Designing a minibinder for a Campylobacter coli pentapeptide repeat-containing protein

The target was a pentapeptide repeat-containing protein from Campylobacter coli, or possibly one domain of it.

Target sequence: MRLSEKKIKINLNLIFNTCTFGEIEIYNVYFLGQFKISELVDTLEKIKDIKFNHCAFNNLILEKNKFENNICFEEKTKIKKIYLYENEFKKHFFIKKCFIGSINLWKNEFKNRCYFMDSKFGYDEDENKKAKLNFSNARFQDNVYFNNSHFYDYVDFHECEFEKITCFYGVKFYKTPNFSACYFKEPKAVNLINVDIDKLDFKSVEKYIEDNYKDESYKNETKGMQDKKEFFIIKNKHK

Starting minibinder sequence: GPAIIRFPFGSPEEARENVRKLYKIFKDELDDSEPDDENNENLREILRSLEEYMASDDKDMKEIVLVLSN

Predicted structure:
């Protein structure tokens, strides 16, 4: 049962740019309107960890920030639209037990562990709304965990870079995800246990590699050879 | 249930400075709001809590905890 959040309008961008805090925890708040943090620098001196528990957001925007702190969304927090543009996250980024309508992670660099686990992405009570689930071009330099999450709409991972563990344990993809041109630095560290492998389109990934492998520039590039090797390792690990 | 917002600080001096800054931020928001804005009761509740912190002689203040009911 979802408890009613307290409807509050708070200018946290101004607060974070003006005040110096330790860890901030916010519980049971519905942020009215747009929640935006942009170009936040010197966060080491102003903000430590930021945690939102059982909160609600309509539009959550983080852009061009250099976070040196953990950012956590937890415990039935609901976000209709979350946009992360050109941020650098030097500590953990955490979404756990949340409901996310649409998400866009374009051009973010995650230098530490990321969690997108136990959550519902593309969640829409009306069921007629098409969700945009864009993870494309994100760089994950440390472990990333999607454990037990549900992706109710097409999720786009194209051109993501995964440098360490990539865990999809127990993930449910309701529509086939796009893994085109992903770089898995450690293919053996990709975990697809309890994932419905029949929902994954290995045929289209194979065709993409084959078509591009015939191109002399792709054939001679380290990337083309690595894509083929990565795909083979991942496919055979979970057969 | 209640909403809780915690603002911990590194030192008592930092806490007192931030209480004054927070008060001004929320006061300006209230003064700029429409008279019938639903959020005004929340802002008044926050401002009352901050006034209590400003009047406090607690030399060891380490955090502000705002509790907003119903």
């Amino acid at each position: 049962m979802r408890l009613s959040e307290k409807k509050i309008k708070i200018n946290l961008n101004l607060i974070f740019n003006t005040c110096t805090f330790g860890e901030i925890e916010i519980y049971n708040v519905y942020f009215l309107g747009q929640f935006k943090i942009s170009e936040l620098v010197d966060t080491l001196e102003k903000i430590k960890d930021i945690k939102f528990n059982h909160c609600a957001f309509n539009n959550l925007i983080l852009e061009k920030n250099k976070f040196e702190n953990n950012i956590c969304f937890e415990e039935k927090t609901k976000i209709k639209k979350i946009y992360l543009y050109e941020n650098e996250f030097k500590k953990h980024f955490f979404i756990k037990k949340c409901f996310i309508g649409s998400i866009n992670l374009w051009k973010n660099e995650f230098k530490n562990r990321c969690y997108f686990m136990d959550s519902k992405f593309g969640y829409d009570e009306d069921e007629n709304k098409k969700a945009k689930l864009n993870f494309s071009n994100a760089r994950f330099q440390d472990n990333v965990y999607f454990n037990n999450s549900h992706f109710y709409d097409y999720v786009d991972f194209h051109e993501c870079e995964f440098e360490k563990i990539t865990c999809f344990y127990g993930v449910k993809f309701y529509k086939t995800p796009n893994f085109s041109a992903c770089y898995f630095k450690e293919p053996k560290a990709v975990n697809l246990i309890n994932v419905d492998i029949d929902k994954l389109d290995f045929k289209s990934v194979e065709k993409y590699i084959e078509d591009n492998y015939k191109d002399e520039s792709y054939k001679n590039e380290t990337k083309g050879m690595q894509d083929k090797k990565e795909f083979f390792i991942i496919k055979n690990k979970h057969k | 249930g209640p909403a809780i917002i915690r603002f911990p600080f590194g030192s008592p001096e930092e806490a007192r400075e931030n209480v004054r800054k927070l008060y001004k931020i929320f006061k300006d928001e209230l003064d700029d709001s429409e008279p019938d804005d639903e959020n005004n009761e929340n802002l008044r509740e926050i401002l009352r809590s901050l006034e209590e912190y400003m009047a406090s002689d607690d030399k060891d203040m380490k955090e502000i905890v705002l509790v907003l009911s119903n």

All structures and binding effects described here were predicted by computation, and none was measured in a laboratory.

Step 1. Asn18Tyr, in the binder's first helix, was predicted to weaken binding. Asn18 had rested against the target's Thr20 and hydrogen-bonded to its backbone. With tyrosine, the binder could no longer be placed reliably on the target. A bulky ring was probably a poor substitute for an amide that could approach the loop backbone closely. The starting sequence remained the working design.

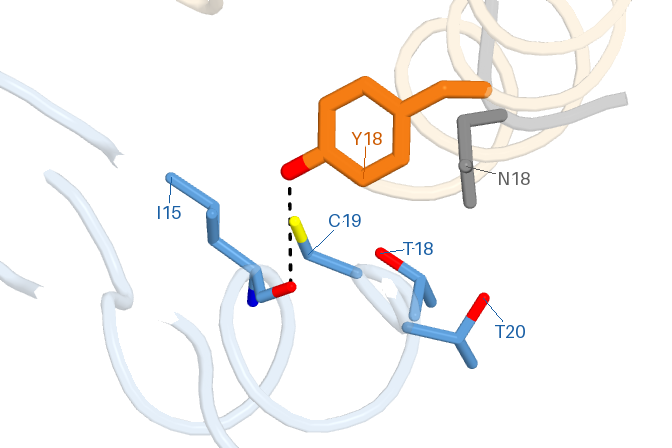
Asn18Tyr beside target Ile15, Thr18, Cys19 and Thr20, with the old side chain gray, the new one orange and target residues blue, as in the other close-ups. Only one of the repeated predictions is pictured each time, with dashes for its possible hydrogen bonds; the description keeps to bonds found in a majority of the models.

Step 2. Ser69Pro, near the binder's C-terminus, left predicted affinity essentially unchanged. Serine and proline both made a backbone hydrogen bond to the target's Lys6, so that contact evidently did not need the serine hydroxyl. The edit was not kept.

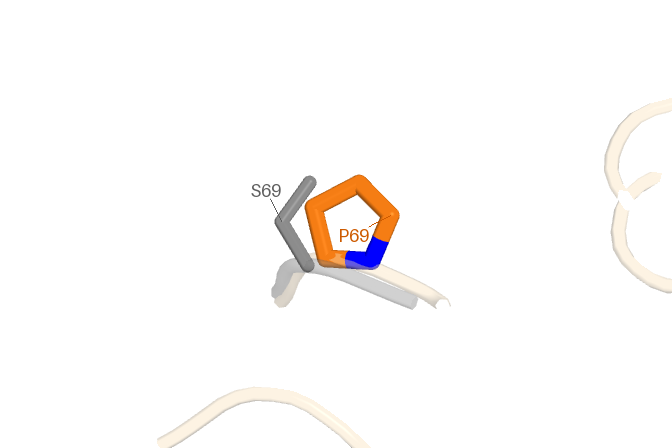
Ser69Pro, with no target residue near enough to be drawn.

Step 3. With Glu38Asp, at the start of the binder's second helix, predicted affinity fell. Glu38 had no consistent contact with the target, yet shortening it while keeping its charge left the modelled binding arrangement uncertain. The contacts offered no explanation, and Glu38 stayed.

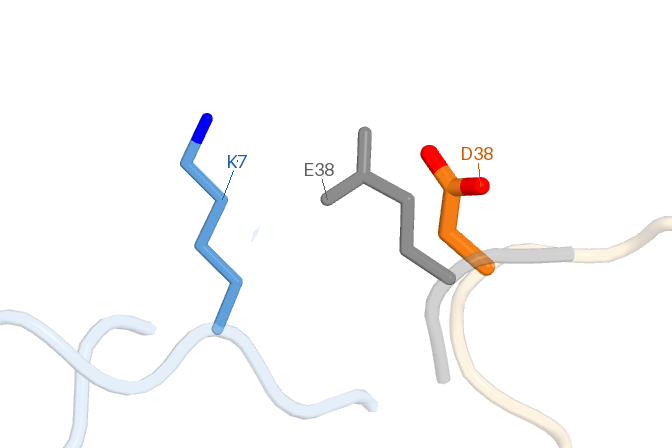
Glu38Asp near the target's Lys7.

Step 4. Pro2Leu and Leu22Glu together were predicted to bind worse. Pro2, in the binder's N-terminal loop, had made a backbone hydrogen bond to the target's Asn28. Leu22, in the first helix, had nestled against the target's Ile15, Cys19 and Phe21. The variant gave no dependable model of the complex. Putting a carboxylate against that hydrophobic patch was a plausible cause, although the two edits could not be separated. Both were dropped.

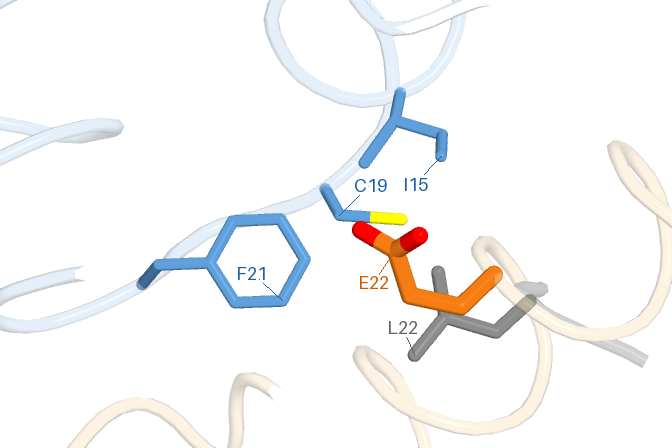
Leu22Glu with target Ile15, Cys19 and Phe21, the variant laid onto the earlier design's pose.

Step 5. Glu14Val made no appreciable difference to predicted binding. Glu14, in the binder's first helix, had leaned on the target's Thr20, which the shorter valine only grazed. That contact seemed to contribute little, and the working design kept its glutamate.

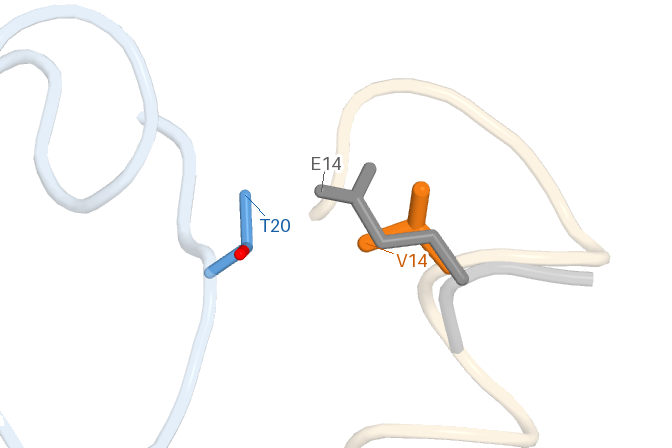
Glu14Val beside the target's Thr20.

Step 6. Leu22Asn lowered predicted affinity. Leucine's contacts with the target's Ile15, Cys19 and Phe21 gave way to a complex that could not be modelled with confidence. Asparagine is close to leucine in size but polar, so this single edit suggested that the patch needed a nonpolar partner, in keeping with step 4. Leu22 was retained.

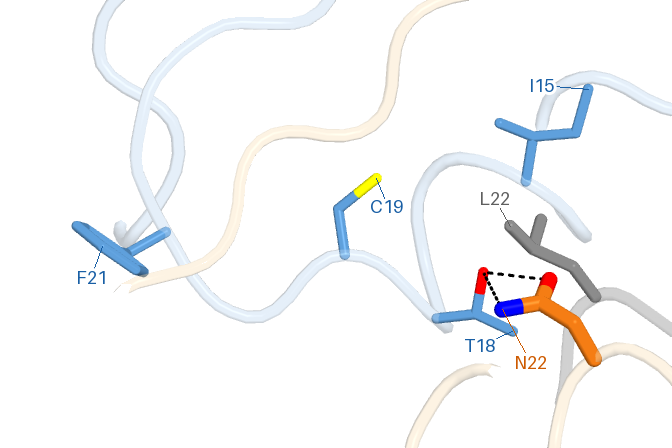
Leu22Asn among target Ile15, Thr18, Cys19 and Phe21.

Step 7. Ser49Gln, in the binder's second helix, was predicted to strengthen binding. Neither side chain made lasting contact with the target, so the interface did not account for the gain. Glutamine favors a helix more than serine does and may have steadied the binder's own fold. This variant became the working design.

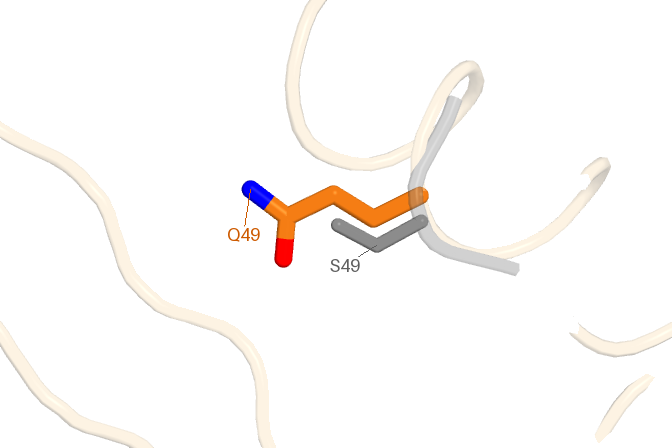
Ser49Gln, with no target residue within drawing distance.

Step 8. When Pro2Tyr was combined with Leu22Trp, predicted affinity fell sharply. Where binder Pro2 had bonded to the target's Asn28 and Leu22 had met Ile15, Cys19 and Phe21, no trustworthy arrangement emerged. Tryptophan is hydrophobic but may have been too large for the space leucine filled; the tyrosine could also have contributed. Neither edit was adopted.

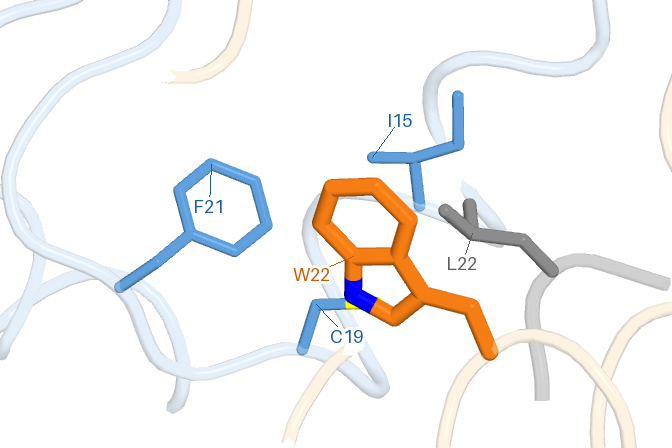
Leu22Trp with target Ile15, Cys19 and Phe21.

Step 9. Gly10Lys, in the loop after the binder's first strand, raised predicted affinity. Glycine had made no regular contact, whereas lysine lay against the target's Phe21 and Glu45 and hydrogen-bonded to the backbone of Leu44 and Glu45. Lysine probably suited the site because its long aliphatic stem could cover a ring while its amino group reached backbone carbonyls. Binder Phe7 also gained contact with target Ile15 and Ile24, and binder Asn18 with Phe21, although the first helix gave up some packing against Thr18, Cys19 and Thr20. Lys10 joined the working design.

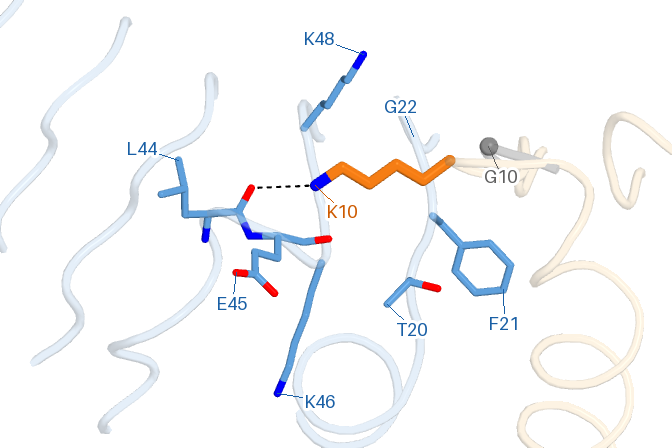
Gly10Lys with target Thr20, Phe21, Gly22, Leu44, Glu45, Lys46 and Lys48.

Step 10. The Glu29Asn variant was predicted to bind worse. Glu29, in the binder's first helix, had only brushed the target's Lys9. Asparagine formed a hydrogen bond to the Lys9 backbone, but binder Asn39 lost both its own bond to that backbone and its packing against the residue. The new bond thus appeared to displace an existing interaction, and removing a negative charge near a lysine may have added to the cost. The edit was discarded.

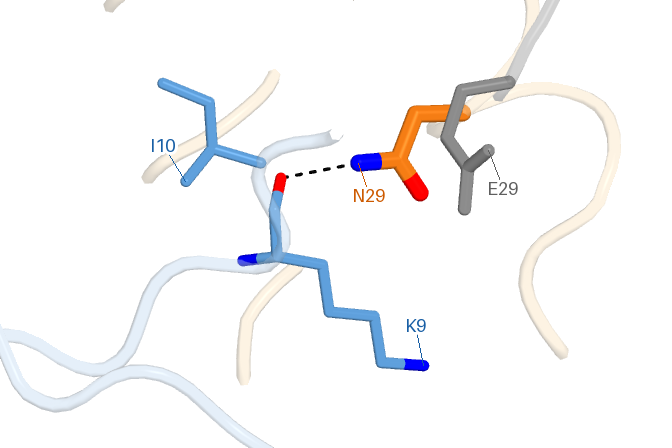
Glu29Asn beside target Lys9 and Ile10.

Step 11. Gly1Tyr with Ile25Leu was predicted to weaken binding greatly. The binder's first residue kept its backbone hydrogen bond to the target's Asn28. In the first helix, Leu25 retained isoleucine's contacts with target Leu14 and Ile15 and added Thr18. Elsewhere, however, binder Phe7 lost target Ile15 and binder Pro8 lost Gly22. The first strand may have sat less snugly, but the contacts did not readily explain so large a loss or show which edit caused it. Both were set aside.

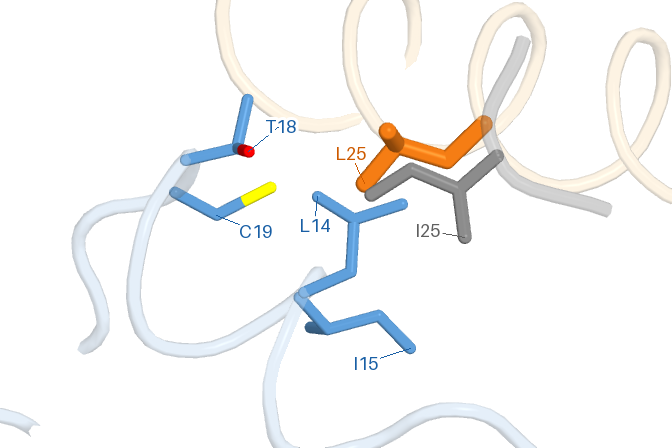
Ile25Leu with target Leu14, Ile15, Thr18 and Cys19.

Step 12. Arg6Asn, in the binder's first strand, brought a steep fall in predicted affinity. Arg6 had paired with the target's Glu25 backbone to backbone, while its side chain lay along the glutamate and formed a salt bridge. Asparagine, short and neutral, kept only the backbone bond. Binder Phe7 also lost target Ile15, and the first helix traded hydrogen bonds to Thr20 for extra packing. Arginine's reach and charge therefore seemed to matter beyond the strand pairing itself, and it stayed.

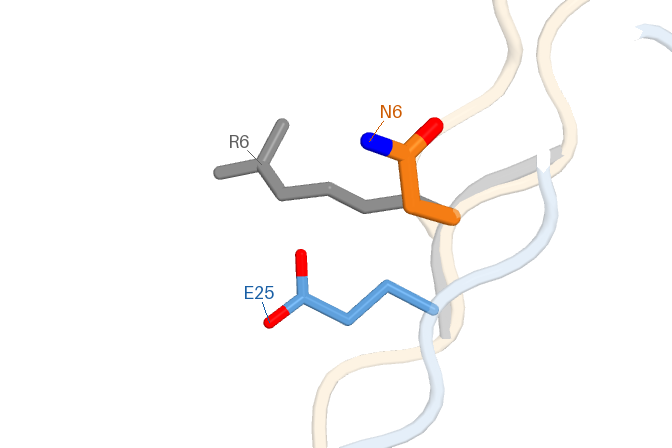
Arg6Asn opposite the target's Glu25.

Step 13. With Asn18Gln, predicted affinity rose markedly. Like asparagine, glutamine hydrogen-bonded to the backbone of the target's Thr20 and lay against Thr20 and Phe21. The bonds from binder residues 14 and 18 to the Thr20 side chain disappeared, while binder Lys10 gained contact with Thr20 and binder Asn70 bonded to the backbone of target Ser4. These changes did not obviously explain the size of the gain. Perhaps the extra methylene let the amide reach the backbone more comfortably, without the bulk of the tyrosine in step 1. Gln18 entered the working design.

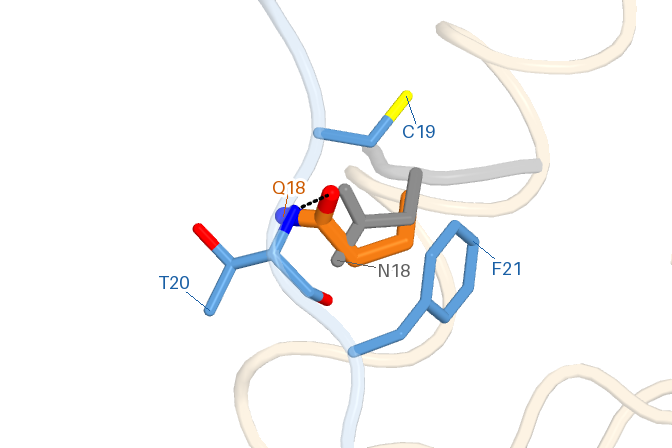
Asn18Gln with target Cys19, Thr20 and Phe21.

Step 14. Ile25Val and Glu29Ile, both in the binder's first helix, were together predicted to bind much worse. Val25 still met the target's Leu14 and Ile15, while position 29 exchanged a glancing contact with Lys9 for one with Asn11. Binder Asn39 picked up target Ile8, but Phe26 lost target Ile10, Pro8 lost Gly22, and Asn70 lost its bond to Ser4. A smaller side chain at 25 or, as in step 10, the missing charge at 29 could have been responsible. The pair was rejected.

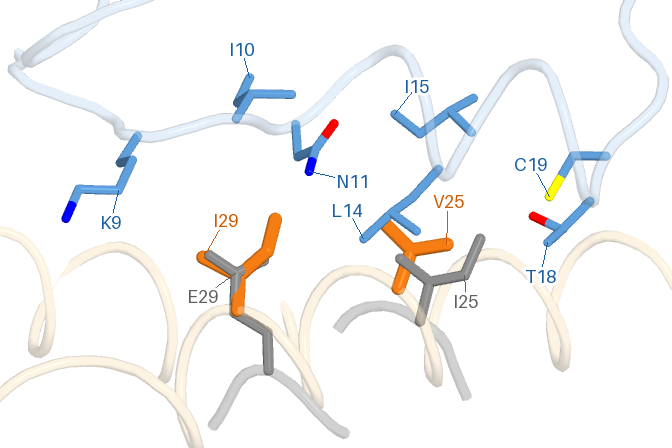
Ile25Val and Glu29Ile with target Lys9, Ile10, Asn11, Leu14, Ile15, Thr18 and Cys19.

Step 15. Ser69Pro, now made in the updated working design, was predicted to weaken binding. The backbone bond to the target's Lys6 survived, as in step 2, but binder Asn42 lost its hydrogen bond to that lysine. Proline's rigidity may have been harder to accommodate in this background, a reminder that an edit tolerated in one sequence can be costly in a close relative. Ser69 remained.

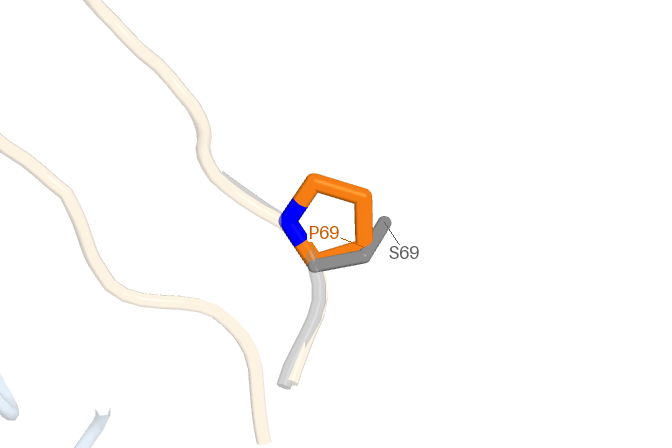
Ser69Pro, with no target residue close enough to appear.

Step 16. Pro8Lys paired with Asn70Asp left predicted affinity about where it was. At the end of the binder's first strand, Lys8 kept proline's backbone bond to the target's Gly22 and added one to Glu23, presumably through the backbone NH that proline lacks. At the C-terminus, Asp70 lost asparagine's bond to target Ser4. Other packing shifted both ways, with binder Ile5 gaining target Ile10 and Phe7 losing Ile15, for example. A gain and a loss may have cancelled, and the working design was unchanged.

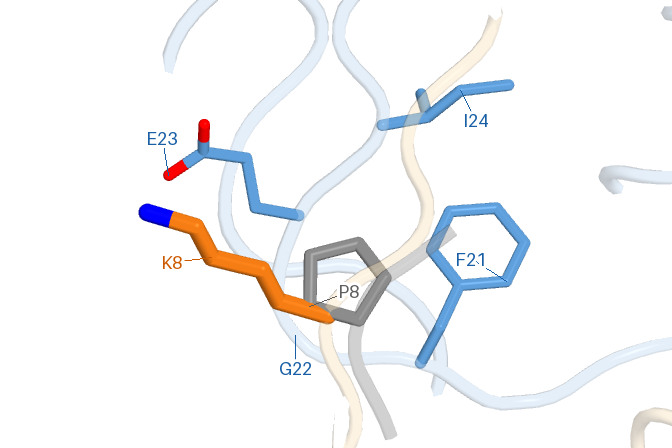
Pro8Lys along target Phe21, Gly22, Glu23 and Ile24.

Step 17. Leu68Lys, in the binder's second strand, cut predicted affinity substantially. Leucine had sat against the target's Ile8, whereas lysine left it and merely skimmed Glu5 and Lys7. Binder Lys10 also lost target Thr20 and Phe21, and Phe7 lost Ile15, despite new contacts with Lys6 and Cys19 elsewhere. Leu68 probably served as a hydrophobic anchor that a charged residue could not replace, and it was kept.

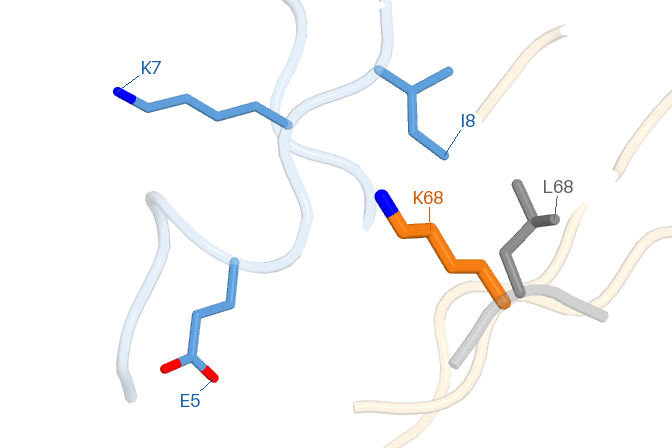
Leu68Lys with target Glu5, Lys7 and Ile8.

Step 18. Pro8Lys combined with Ala15Ser was predicted to bind better. Lys8 again paired with the backbone of the target's Gly22 and Glu23, and binder Ile5 again reached target Ile10. This time the contacts from Phe7 to target Ile15 and from Lys10 to Thr20 held. Position 15, in the binder's first helix, did not engage the target as either alanine or serine. Extended strand pairing was a plausible source of the gain, but neither edit was tried alone. Both were kept.

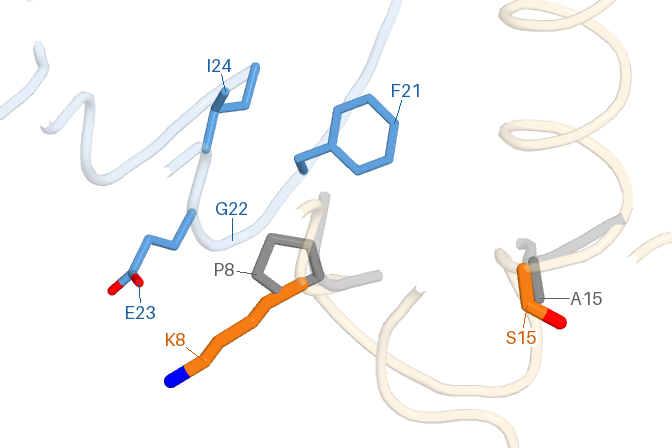
Pro8Lys and Ala15Ser, with target Phe21, Gly22, Glu23 and Ile24.

That variant was the best overall. It carried Pro8Lys, Gly10Lys, Ala15Ser, Asn18Gln and Ser49Gln, had a confidently modelled interface, and was predicted to bind far better than the starting design.

Final sequence: GPAIIRFKFKSPEESREQVRKLYKIFKDELDDSEPDDENNENLREILRQLEEYMASDDKDMKEIVLVLSN

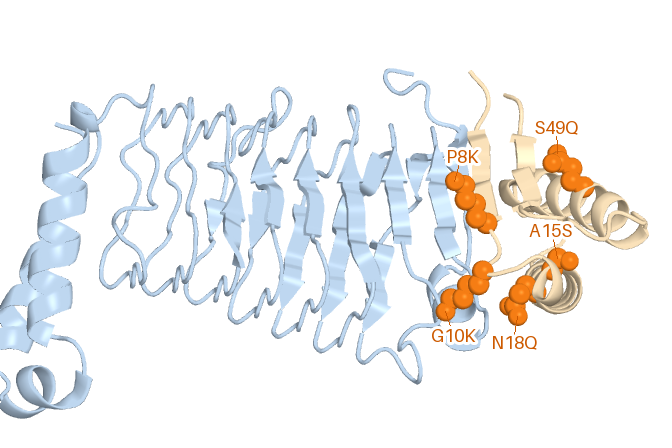
The final complex, with the target pale blue, the binder pale orange and side chains that differ from the start shown as orange spheres.

The predictions favored a binder that paired its first strand with the target's Gly22 to Tyr27 strand, using the backbone of positions 4, 6 and 8. Position 6 called for a long, positive side chain facing target Glu25. Lysine at 8 extended the pairing, though its own benefit remained unproven. Around target Thr20 and Phe21, the preference was for long, flexible side chains with polar tips that could reach the target's backbone: lysine at 10 and glutamine at 18.

The hydrophobic part of the interface rested on binder Ile5, Phe7, Leu22, Ile25 and Phe26, covering target Ile10, Leu14, Ile15, Phe21, Ile24 and Ile26, and on binder Leu68 against target Ile8. Leucine was favored at both 22 and 68. Binder Asp37 and Asn39 held the target's Lys9, and glutamate at 29 fared better than the replacements tried. Away from the interface, glutamate at 38 and glutamine at 49 were preferred for reasons the contacts did not reveal.

The predictions argued against polar or charged residues at 22 and 68, a short neutral residue at 6, a bulky ring at 18 and possibly 22, and proline at 69. They also suggested caution with any new hydrogen bond that came at the expense of an existing one.